# Nanobody substitutions at a helix-and-loop site on UreF

The target was the urease accessory protein UreF from Alphaproteobacteria, and the sequence used may represent a single domain of it. The site was a patch of helical surface with adjoining loops, and the binder was a 122-residue nanobody (VHH).

Target sequence: MTTGLLLRAFQHVDSQFPSGGFAFSQGLEAASQLQDLLGPFDPETSVTVQINNRWAGADRVALVRAYRCGGDLSTLAEVDAEVEASTCNDLLRAGSRRNGIGLLTSHARIGRPEASRYREMIRSSLAFGHLTVVQGLIWRSLGIDESTAILMSGYQAATSLTTAAIRLGLVGAIEAQVVLERSLDRVAALADDPVATGQPLQSFIPLSEIAVAMHGTSGQRLFSN

Starting nanobody sequence: QVQLVESGGGSAQPGGSLRLSCAVSGSTSGIFVMGWFRQAPGKQRELVARIYRATGSTNYADSVKGRFTISRDNGWNTVYLQSNSLKPEDSAVYYCNVATYNFLFQDTNEYWGQGTQVTVSS

Predicted complex (target, then binder):
Amino acid sequence: MTTGLLLRAFQHVDSQFPSGGFAFSQGLEAASQLQDLLGPFDPETSVTVQINNRWAGADRVALVRAYRCGGDLSTLAEVDAEVEASTCNDLLRAGSRRNGIGLLTSHARIGRPEASRYREMIRSSLAFGHLTVVQGLIWRSLGIDESTAILMSGYQAATSLTTAAIRLGLVGAIEAQVVLERSLDRVAALADDPVATGQPLQSFIPLSEIAVAMHGTSGQRLFSN
Amino acid sequence: QVQLVESGGGSAQPGGSLRLSCAVSGSTSGIFVMGWFRQAPGKQRELVARIYRATGSTNYADSVKGRFTISRDNGWNTVYLQSNSLKPEDSAVYYCNVATYNFLFQDTNEYWGQGTQVTVSS
């Protein structure tokens, strides 16, 4: 990948475009709200569970499958429909569509023809516009290679989770950087896992994943303490 | 060119069932999705159900989930809508819809049937 393409990758992980953080921050926020029922949880464990499961088995797989569609927008719409069907939570499903359509609209306004074409398919109700699907389309059309696109997606997941943890008062700023560094190591390791043609999206129910991340002791107001 | 002919509409009692059919003919090789829309008097046309060719994935309007089932034959010559537990709110003209994608021109085309009336007595 050229230096120019690497700098473009940096641009697209910047907060100027809608990112994948909505789904990850919703999971972490739900965990902080369940603390009274399930006891205190380790924020780093919750971040790790989200990366190992939601990102690695669902978002990463959808991104790669969308990326590999190339310019075939009908096959892209098929991946989009599968993300729609496999996303059980109404808020996460709507948020994914909102963020994906926002990203697509930004690129259509910049004058990217594939963004304009897919946006028209969504307006015609032929596609949904899920964020991971739109990212696969757009990042490929920019010339970003598949391995870099996977890392961009994982970086956004890790940064979104650690940013949400700071906002929720679960970690301090220094601790968040340590958690982020470890999370990025995990992203790098998981990014090498192959994605098979047609690999199904892993089912993810945020509450059940949060429950797995929580280990024991009860405590109200942990994050206010 | 794709031609669509709906059938199976008619009247039903609340709680009853109807099975709509759409015969698909013409140049069908580019079809990637088929579906059903409906339009009640004074309302906008709305999606009821869709089925995607390659994955078999289906999508339903919330108002019909669990009551309606979309299916198709193996040759993509017919798409069906099995409509169970009908309510007066389901009364509308039901339209068959298909979409094609052309790689050479990178465009989509949509085709619509003439519609078939479904009336559920109150």
């Amino acid at each position: 990948m050229t230096t120019g393409l690497l700098l473009r990758a940096f641009q697209h992980v910047d907060s100027q475009f809608p990112s994948g953080g909505f789904a990850f921050s919703q999971g972490l926020e739900a965990a902080s709200q369940l603390q009274d029922l399930l006891g205190p949880f380790d924020p780093e464990t919750s971040v790790t569970v989200q990366i190992n499961n939601r990102w690695a088995g669902a978002d990463r797989v959808a991104l790669v499958r969308a990326y590999r569609c190339g310019g075939d927008l009908s096959t892209l719409a098929e991946v989009d429909a599968e993300v729609e069907a496999s996303t059980c939570n109404d808020l996460l499903r709507a948020g994914s569509r909102r963020n994906g359509i926002g990203l697509l609209t930004s690129h259509a306004r910049i004058g990217r023809p594939e963004a304009s074409r897919y946006r028209e398919m969504i307006r015609s109700s032929l596609a949904f516009g899920h964020l991971t699907v739109v990212q696969g389309l757009i990042w490929r059309s920019l010339g970003i290679d598949e391995s870099t696109a996977i890392l961009m997606s994982g970086y956004q997941a890790a940064t979104s989770l650690t940013t949400a943890a700071i906002r929720l008062g679960l970690v301090g700023a220094i601790e968040a950087q340590v958690v982020l560094e470890r999370s990025l190591d995990r992203v790098a390791a998981l990014a090498d896992d192959p994605v098979a043609t047609g690999q199904p999206l892993q089912s993810f129910i945020p509450l059940s994943e949060i429950a797995v991340a929580m280990h024991g002791t009860s405590g109200q107001r942990l994050f206010s303490n | 060119q794709v031609q669509l002919v709906e059938s199976g509409g008619g009247s039903a009692q609340p709680g009853g069932s109807l099975r709509l059919s759409c015969a698909v003919s013409g140049s069908t090789s580019g079809i990637f999705v088929m579906g059903w829309f409906r339009q009640a008097p004074g309302k906008q046309r709305e999606l009821v159900a869709r089925i995607y060719r390659a994955t078999g994935s289906t999508n339903y309007a919330d108002s019909v989930k669990g009551r309606f089932t979309i299916s198709r034959d193996n040759g993509w010559n017919t798409v069906y809508l099995q409509s169970n537990s009908l309510k007066p709110e389901d009364s509308a003209v039901y339209y068959c819809n298909v979409a094609t994608y052309n790689f050479l021109f990178q465009d989509t085309n949509e085709y619509w049937g003439q519609g078939t009336q479904v009336t559920v007595s109150s």

All structures and binding effects described here were predicted by computation, not measured in a laboratory. Residues are numbered sequentially along each chain, not by an antibody scheme.

On the target, one helical stretch presented S74, A77 and A81 alongside the acidic E78, E82 and E84. Another presented R117 and M121 and led into a loop carrying S125, L126 and F128. The starting nanobody set CDR2 against E78, A81 and that loop, while CDR1 lay against S74, M121 and L126. CDR3 reached from target G71 and D72 across to R117 and L126. Each round was made from the running best and compared with it.

## CDR1, CDR2 and the helix around target E78

Round 1 made A54S in CDR2, and predicted affinity went up. The binder's alanine had hydrogen-bonded to target E78 through its backbone alone. Serine kept that bond and engaged E78 with its side chain too, although binder Y101 lost its hydrogen bond to the backbone of target G71. A small hydroxyl is a natural partner for a carboxylate, which may explain the gain. A54S was carried forward into the running best.

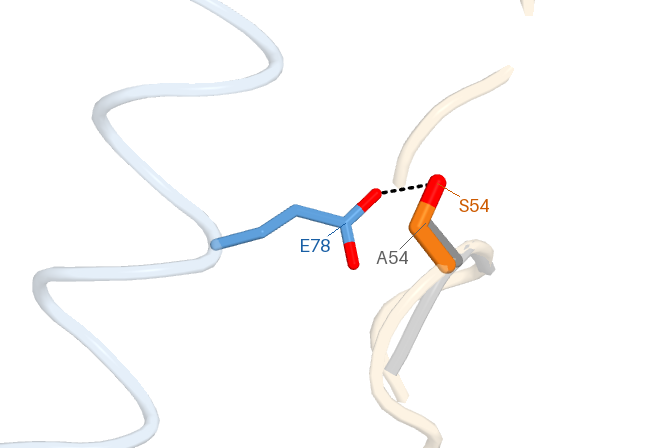
A54S beside target E78, with the old side chain in gray, the new one in orange and the target in blue. The close-ups each come from a single predicted structure, whose polar contacts are dashed; only those that persist from model to model count as bonds in the text.

With F32N in round 2, the modelled association with the target deteriorated sharply. The CDR1 phenylalanine had rested against target S74, M121 and L126, whereas the asparagine variant could not be placed reliably on the target. Methionine and leucine offer a greasy surface, and a short polar amide was probably a poor replacement for the ring that covered it. F32 was retained.

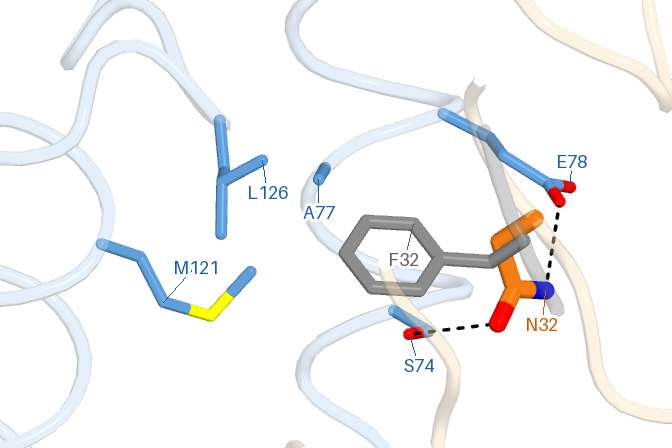
F32N with target S74, A77, E78, M121 and L126.

Round 3 tried Y52S in CDR2, and the expected effect on affinity was strongly detrimental. The tyrosine had lain against target A77, E78, A81 and F128 and hydrogen-bonded to the backbone of L126, so it bridged the helix and the loop. No dependable binding arrangement emerged with serine. It also carries a hydroxyl, but presumably had neither the reach nor the surface to span that gap. The running best kept Y52.

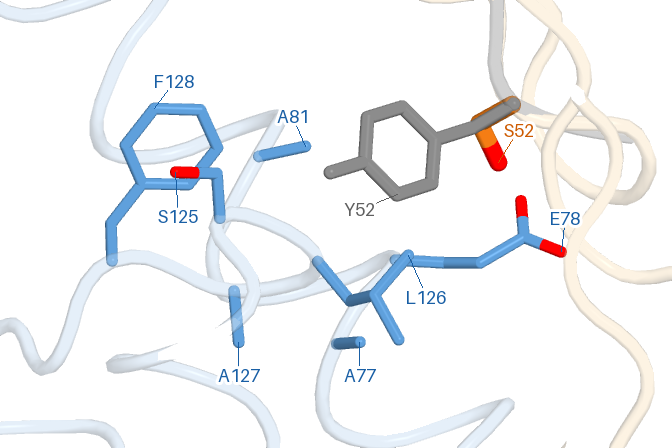
Y52S laid onto the earlier design's pose, with target A77, E78, A81 and S125 through F128.

## CDR2, CDR3 and the loop around target L126

Under R50L+D107T, in round 4, predicted binding was far better. In CDR2, R50 had hydrogen-bonded to the backbone of target S125, which the new leucine only grazed. Position 107 in CDR3 made no lasting contact with the target as either aspartate or threonine.

Contacts also shifted elsewhere. Binder framework residue F37 came to rest on target S125, and binder Y101 added packing against target D72 and M121. Binder S57 lost its packing on target A81, as did binder T108 on target L126. Removing these charged side chains may have let the nanobody settle more favorably, but neither substitution was tried alone, so the credit could not be divided. Both joined A54S in the running best.

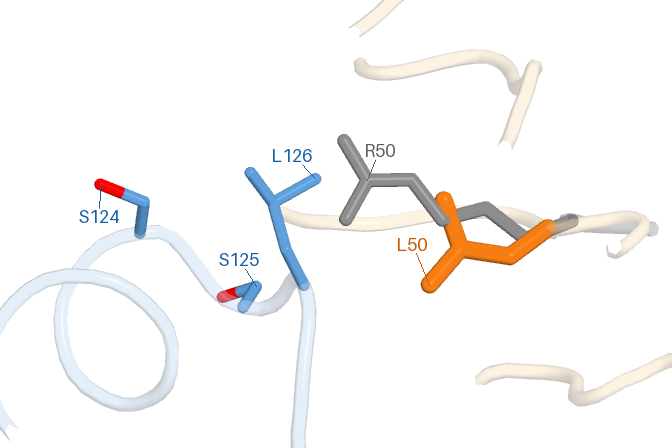
R50L with target S124, S125 and L126.

Round 5 made N59D in CDR2, and predicted affinity went steeply down. The asparagine had leaned on target F128, and the aspartate variant yielded no trustworthy complex. The side chains are almost the same size, which pointed to chemistry as the cause. Aspartate gave up a hydrogen-bond donor and brought a negative charge toward an aromatic ring and the acidic stretch around target E84. The substitution was dropped.

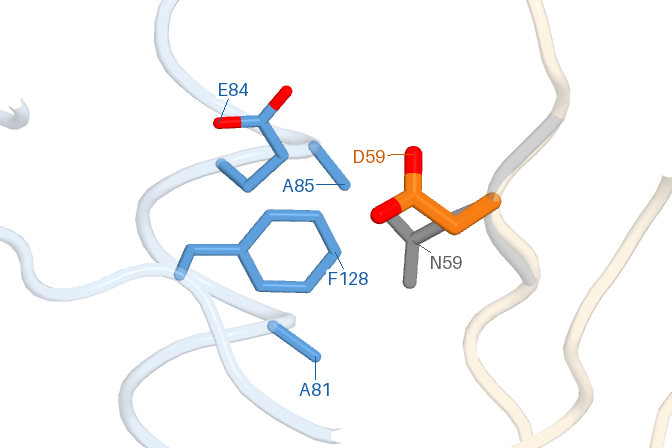
N59D laid onto the earlier design's pose, with target A81, E84, A85 and F128.

With Y52W in round 6, the computed association weakened greatly. Tyrosine had fitted among target A77, E78, A81 and F128, and no convincing placement was found with tryptophan. The larger indole may not have fitted there, and it lacks the hydroxyl suited to bonding with the backbone of target L126. Together with Y52S, this suggested that neither a hydroxyl nor an aromatic ring was enough alone. Y52 stayed.

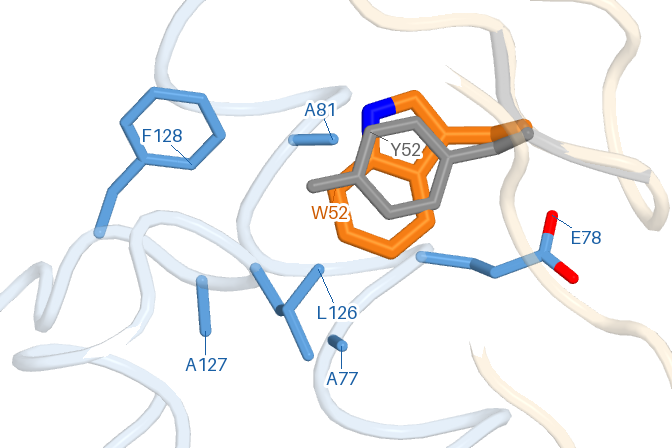
Y52W laid onto the earlier design's pose, with target A77, E78, A81 and L126 through F128.

Round 7 combined L50S+T108Y, and the predicted effect on affinity was severely detrimental. Binder L50 had only brushed target S125, while T108 in CDR3 had sat against target M121. The variant's position on the target was too uncertain for new contacts to be read. Serine may have removed useful nonpolar bulk at the base of CDR2, tyrosine may have been hard to accommodate beside M121, or both. Neither was carried forward.

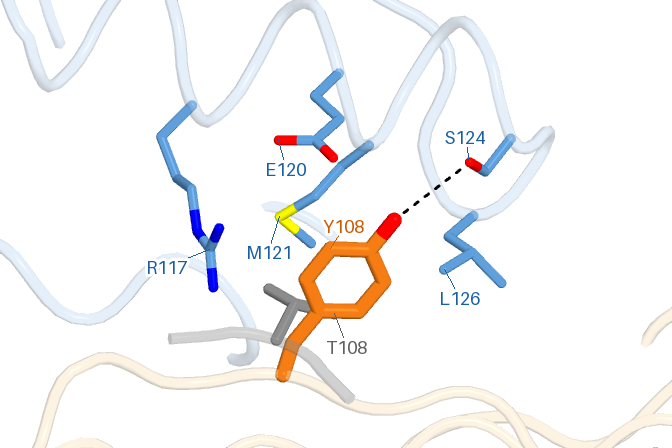
T108Y with target R117, E120, M121, S124 and L126.

Under Y52P+Q106K, in round 8, modelled binding was much worse, and no reliable complex was obtained. Proline removed the ring that had bridged the target's helix and loop, and it could also have distorted the CDR2 backbone. In CDR3, Q106 had packed against and hydrogen-bonded to target R117, so lysine would have brought like charges together. The earlier results at position 52 made proline a likely contributor, but the effects were not separated. The running best was unchanged.

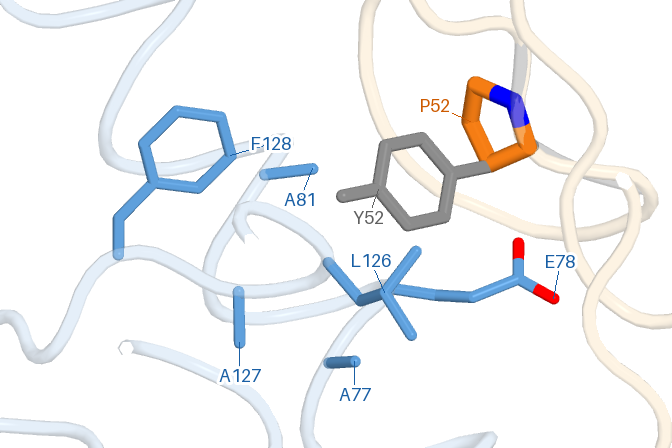
Y52P laid onto the earlier design's pose, with target A77, E78, A81 and L126 through F128.

## CDR2 beside target A81

Round 9 made N59S, and predicted affinity stayed about flat. Serine lay against target F128 much as asparagine had. The position therefore tolerated a smaller neutral polar residue, which supported the inference that charge had been the difficulty with aspartate. The running best kept N59.

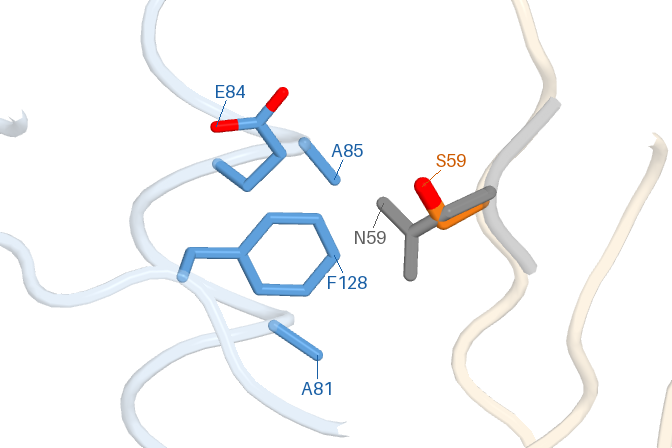
N59S with target A81, E84, A85 and F128.

With S57A in round 10, the modelled association seemed to hold. The binder's serine had made only glancing contact with target A81 and E82, and alanine just skimmed A81. The hydroxyl apparently contributed little, and removing it created no new packing. The substitution was not adopted.

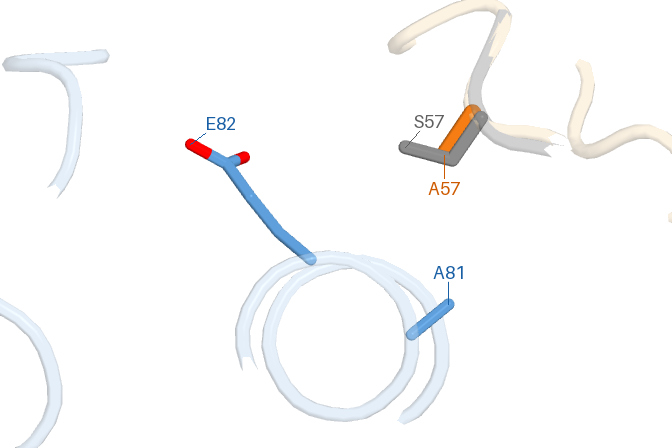
S57A with target A81 and E82.

## CDR3 and CDR2 across the helical face

Round 11 tried Q106D in CDR3, and the expected effect on affinity was heavily detrimental. Glutamine had lain along target R117 and hydrogen-bonded to it, while the aspartate variant had no well-defined place on the target. A salt bridge with arginine might have seemed likely, so the contacts did not readily explain the result. Aspartate is shorter and may have paid the cost of a partly buried charge without reaching its partner. Q106 was retained.

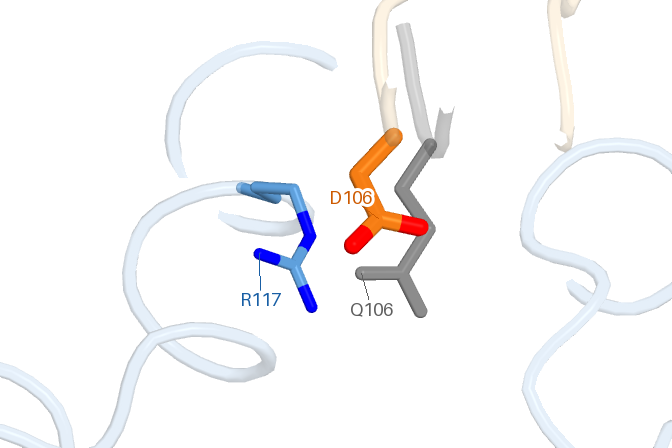
Q106D laid onto the earlier design's pose, with target R117.

Under Y101W, in round 12, predicted binding was essentially unaffected. The CDR3 tyrosine had covered target D72, L73, S74 and M121. Tryptophan still covered L73, S74 and M121 and now hydrogen-bonded to D72, while binder Q106 lost its hydrogen bond to target R117. The gain and loss may have offset each other. Unlike position 52, this position accepted either large aromatic, and the running best kept Y101.

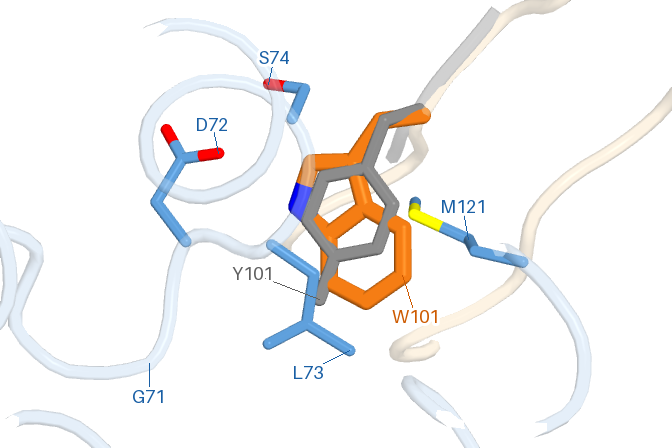
Y101W with target G71, D72, L73, S74 and M121.

Round 13 made R53D+N97D, and predicted affinity went down. Position 53 in CDR2 scarcely reached target E78 before or after, and the same held for position 97 in CDR3 and target L126. Direct contacts thus offered no explanation. The pair did make the binder more negative opposite an acidic helix, so longer-range repulsion was plausible, though neither substitution could be singled out. Both were dropped.

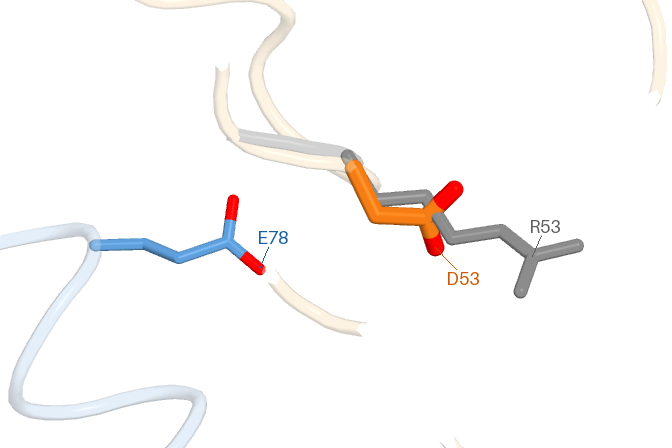
R53D with target E78.

With T108F in round 14, the computed association remained about the same. Threonine had packed only against target M121, whereas phenylalanine spread over E120, M121, S124 and L126. Binder Y101 gained a hydrogen bond to the backbone of target L73, and binder S54 lost its side-chain bond to target E78. The wider contact brought no clear benefit, and T108 stayed. Since a ring fitted here, the loss in round 7 more likely involved L50S, the tyrosine hydroxyl or the combination than bulk at position 108 alone.

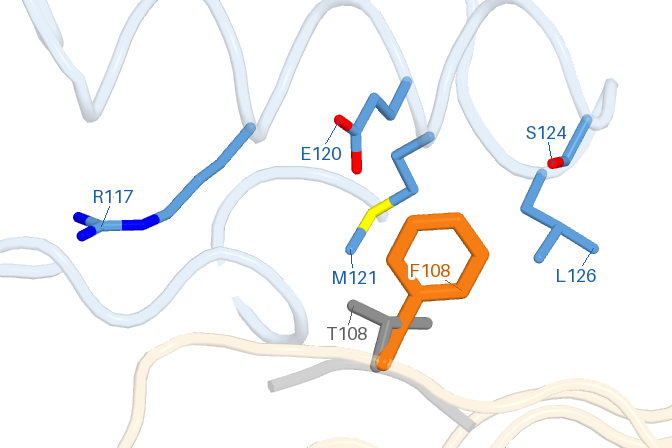
T108F with target R117, E120, M121, S124 and L126.

Round 15 tried S57V in CDR2, and the predicted effect on affinity was beneficial. Where serine had hardly reached target A81 and E82, valine packed against both. Alanine had made little difference, so the gain probably came from the larger, branched side chain filling space beside the helix. Binder S54 lost its side-chain hydrogen bond to target E78, suggesting that this bond was dispensable in the new setting. S57V was carried forward.

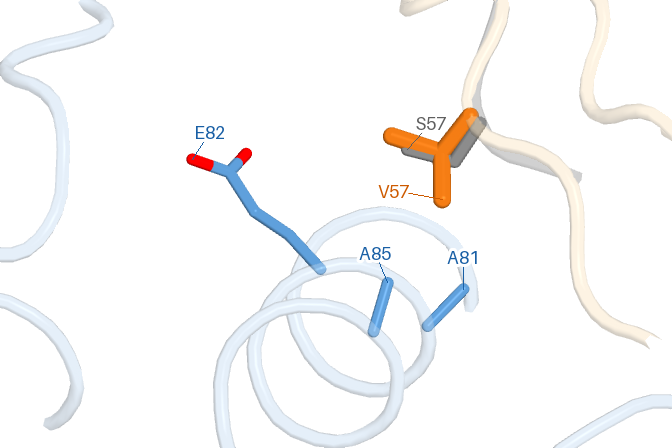
S57V with target A81, E82 and A85.

## The whole interface

The best design overall was the one from round 15, carrying R50L+A54S+S57V+D107T. It was predicted to bind far better than the starting nanobody, and its interface was modelled with confidence.

Final nanobody sequence: QVQLVESGGGSAQPGGSLRLSCAVSGSTSGIFVMGWFRQAPGKQRELVALIYRSTGVTNYADSVKGRFTISRDNGWNTVYLQSNSLKPEDSAVYYCNVATYNFLFQTTNEYWGQGTQVTVSS

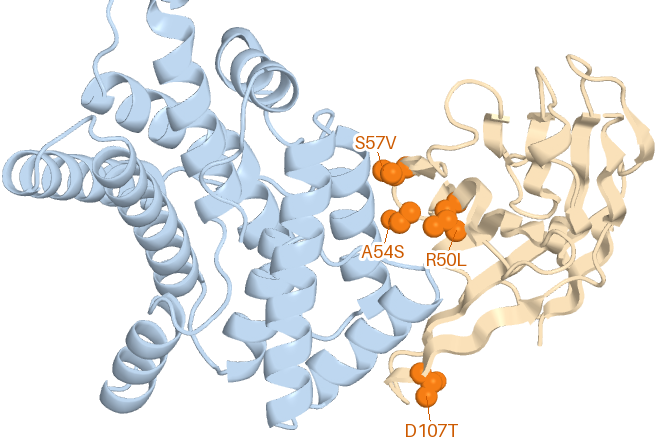
The final complex, with the target in pale blue, the binder in pale orange and the side chains that differ from the start as orange spheres.

## What this UreF site wanted from a binder

The predictions favored an aromatic core. Binder Y52 lay against target A77, E78 and A81 while bonding to the backbone of L126, and every variant that replaced it fared far worse. Binder F32 covered target S74 and M121 and did not tolerate a small amide. Position 101 accepted tyrosine or tryptophan over target L73, S74 and M121.

Around that core, the predictions favored compact, neutral side chains. Binder S54 and T55 held target E78 through backbone hydrogen bonds and the threonine hydroxyl, and valine at 57 supplied packing against target A81 and E82. Asparagine or serine suited position 59 beside target F128, and glutamine suited 106 beside target R117. Leucine at 50 and threonine at 107 were favored as a pair, while 108 accepted threonine or phenylalanine.

The changes to avoid, on these predictions, were shrinking the rings at 32 and 52, enlarging the one at 52, combining L50S+T108Y, and introducing aspartate at 59, at 106, or at 53 and 97 together. Added negative charge was disfavored each time it was tried, even opposite a target arginine.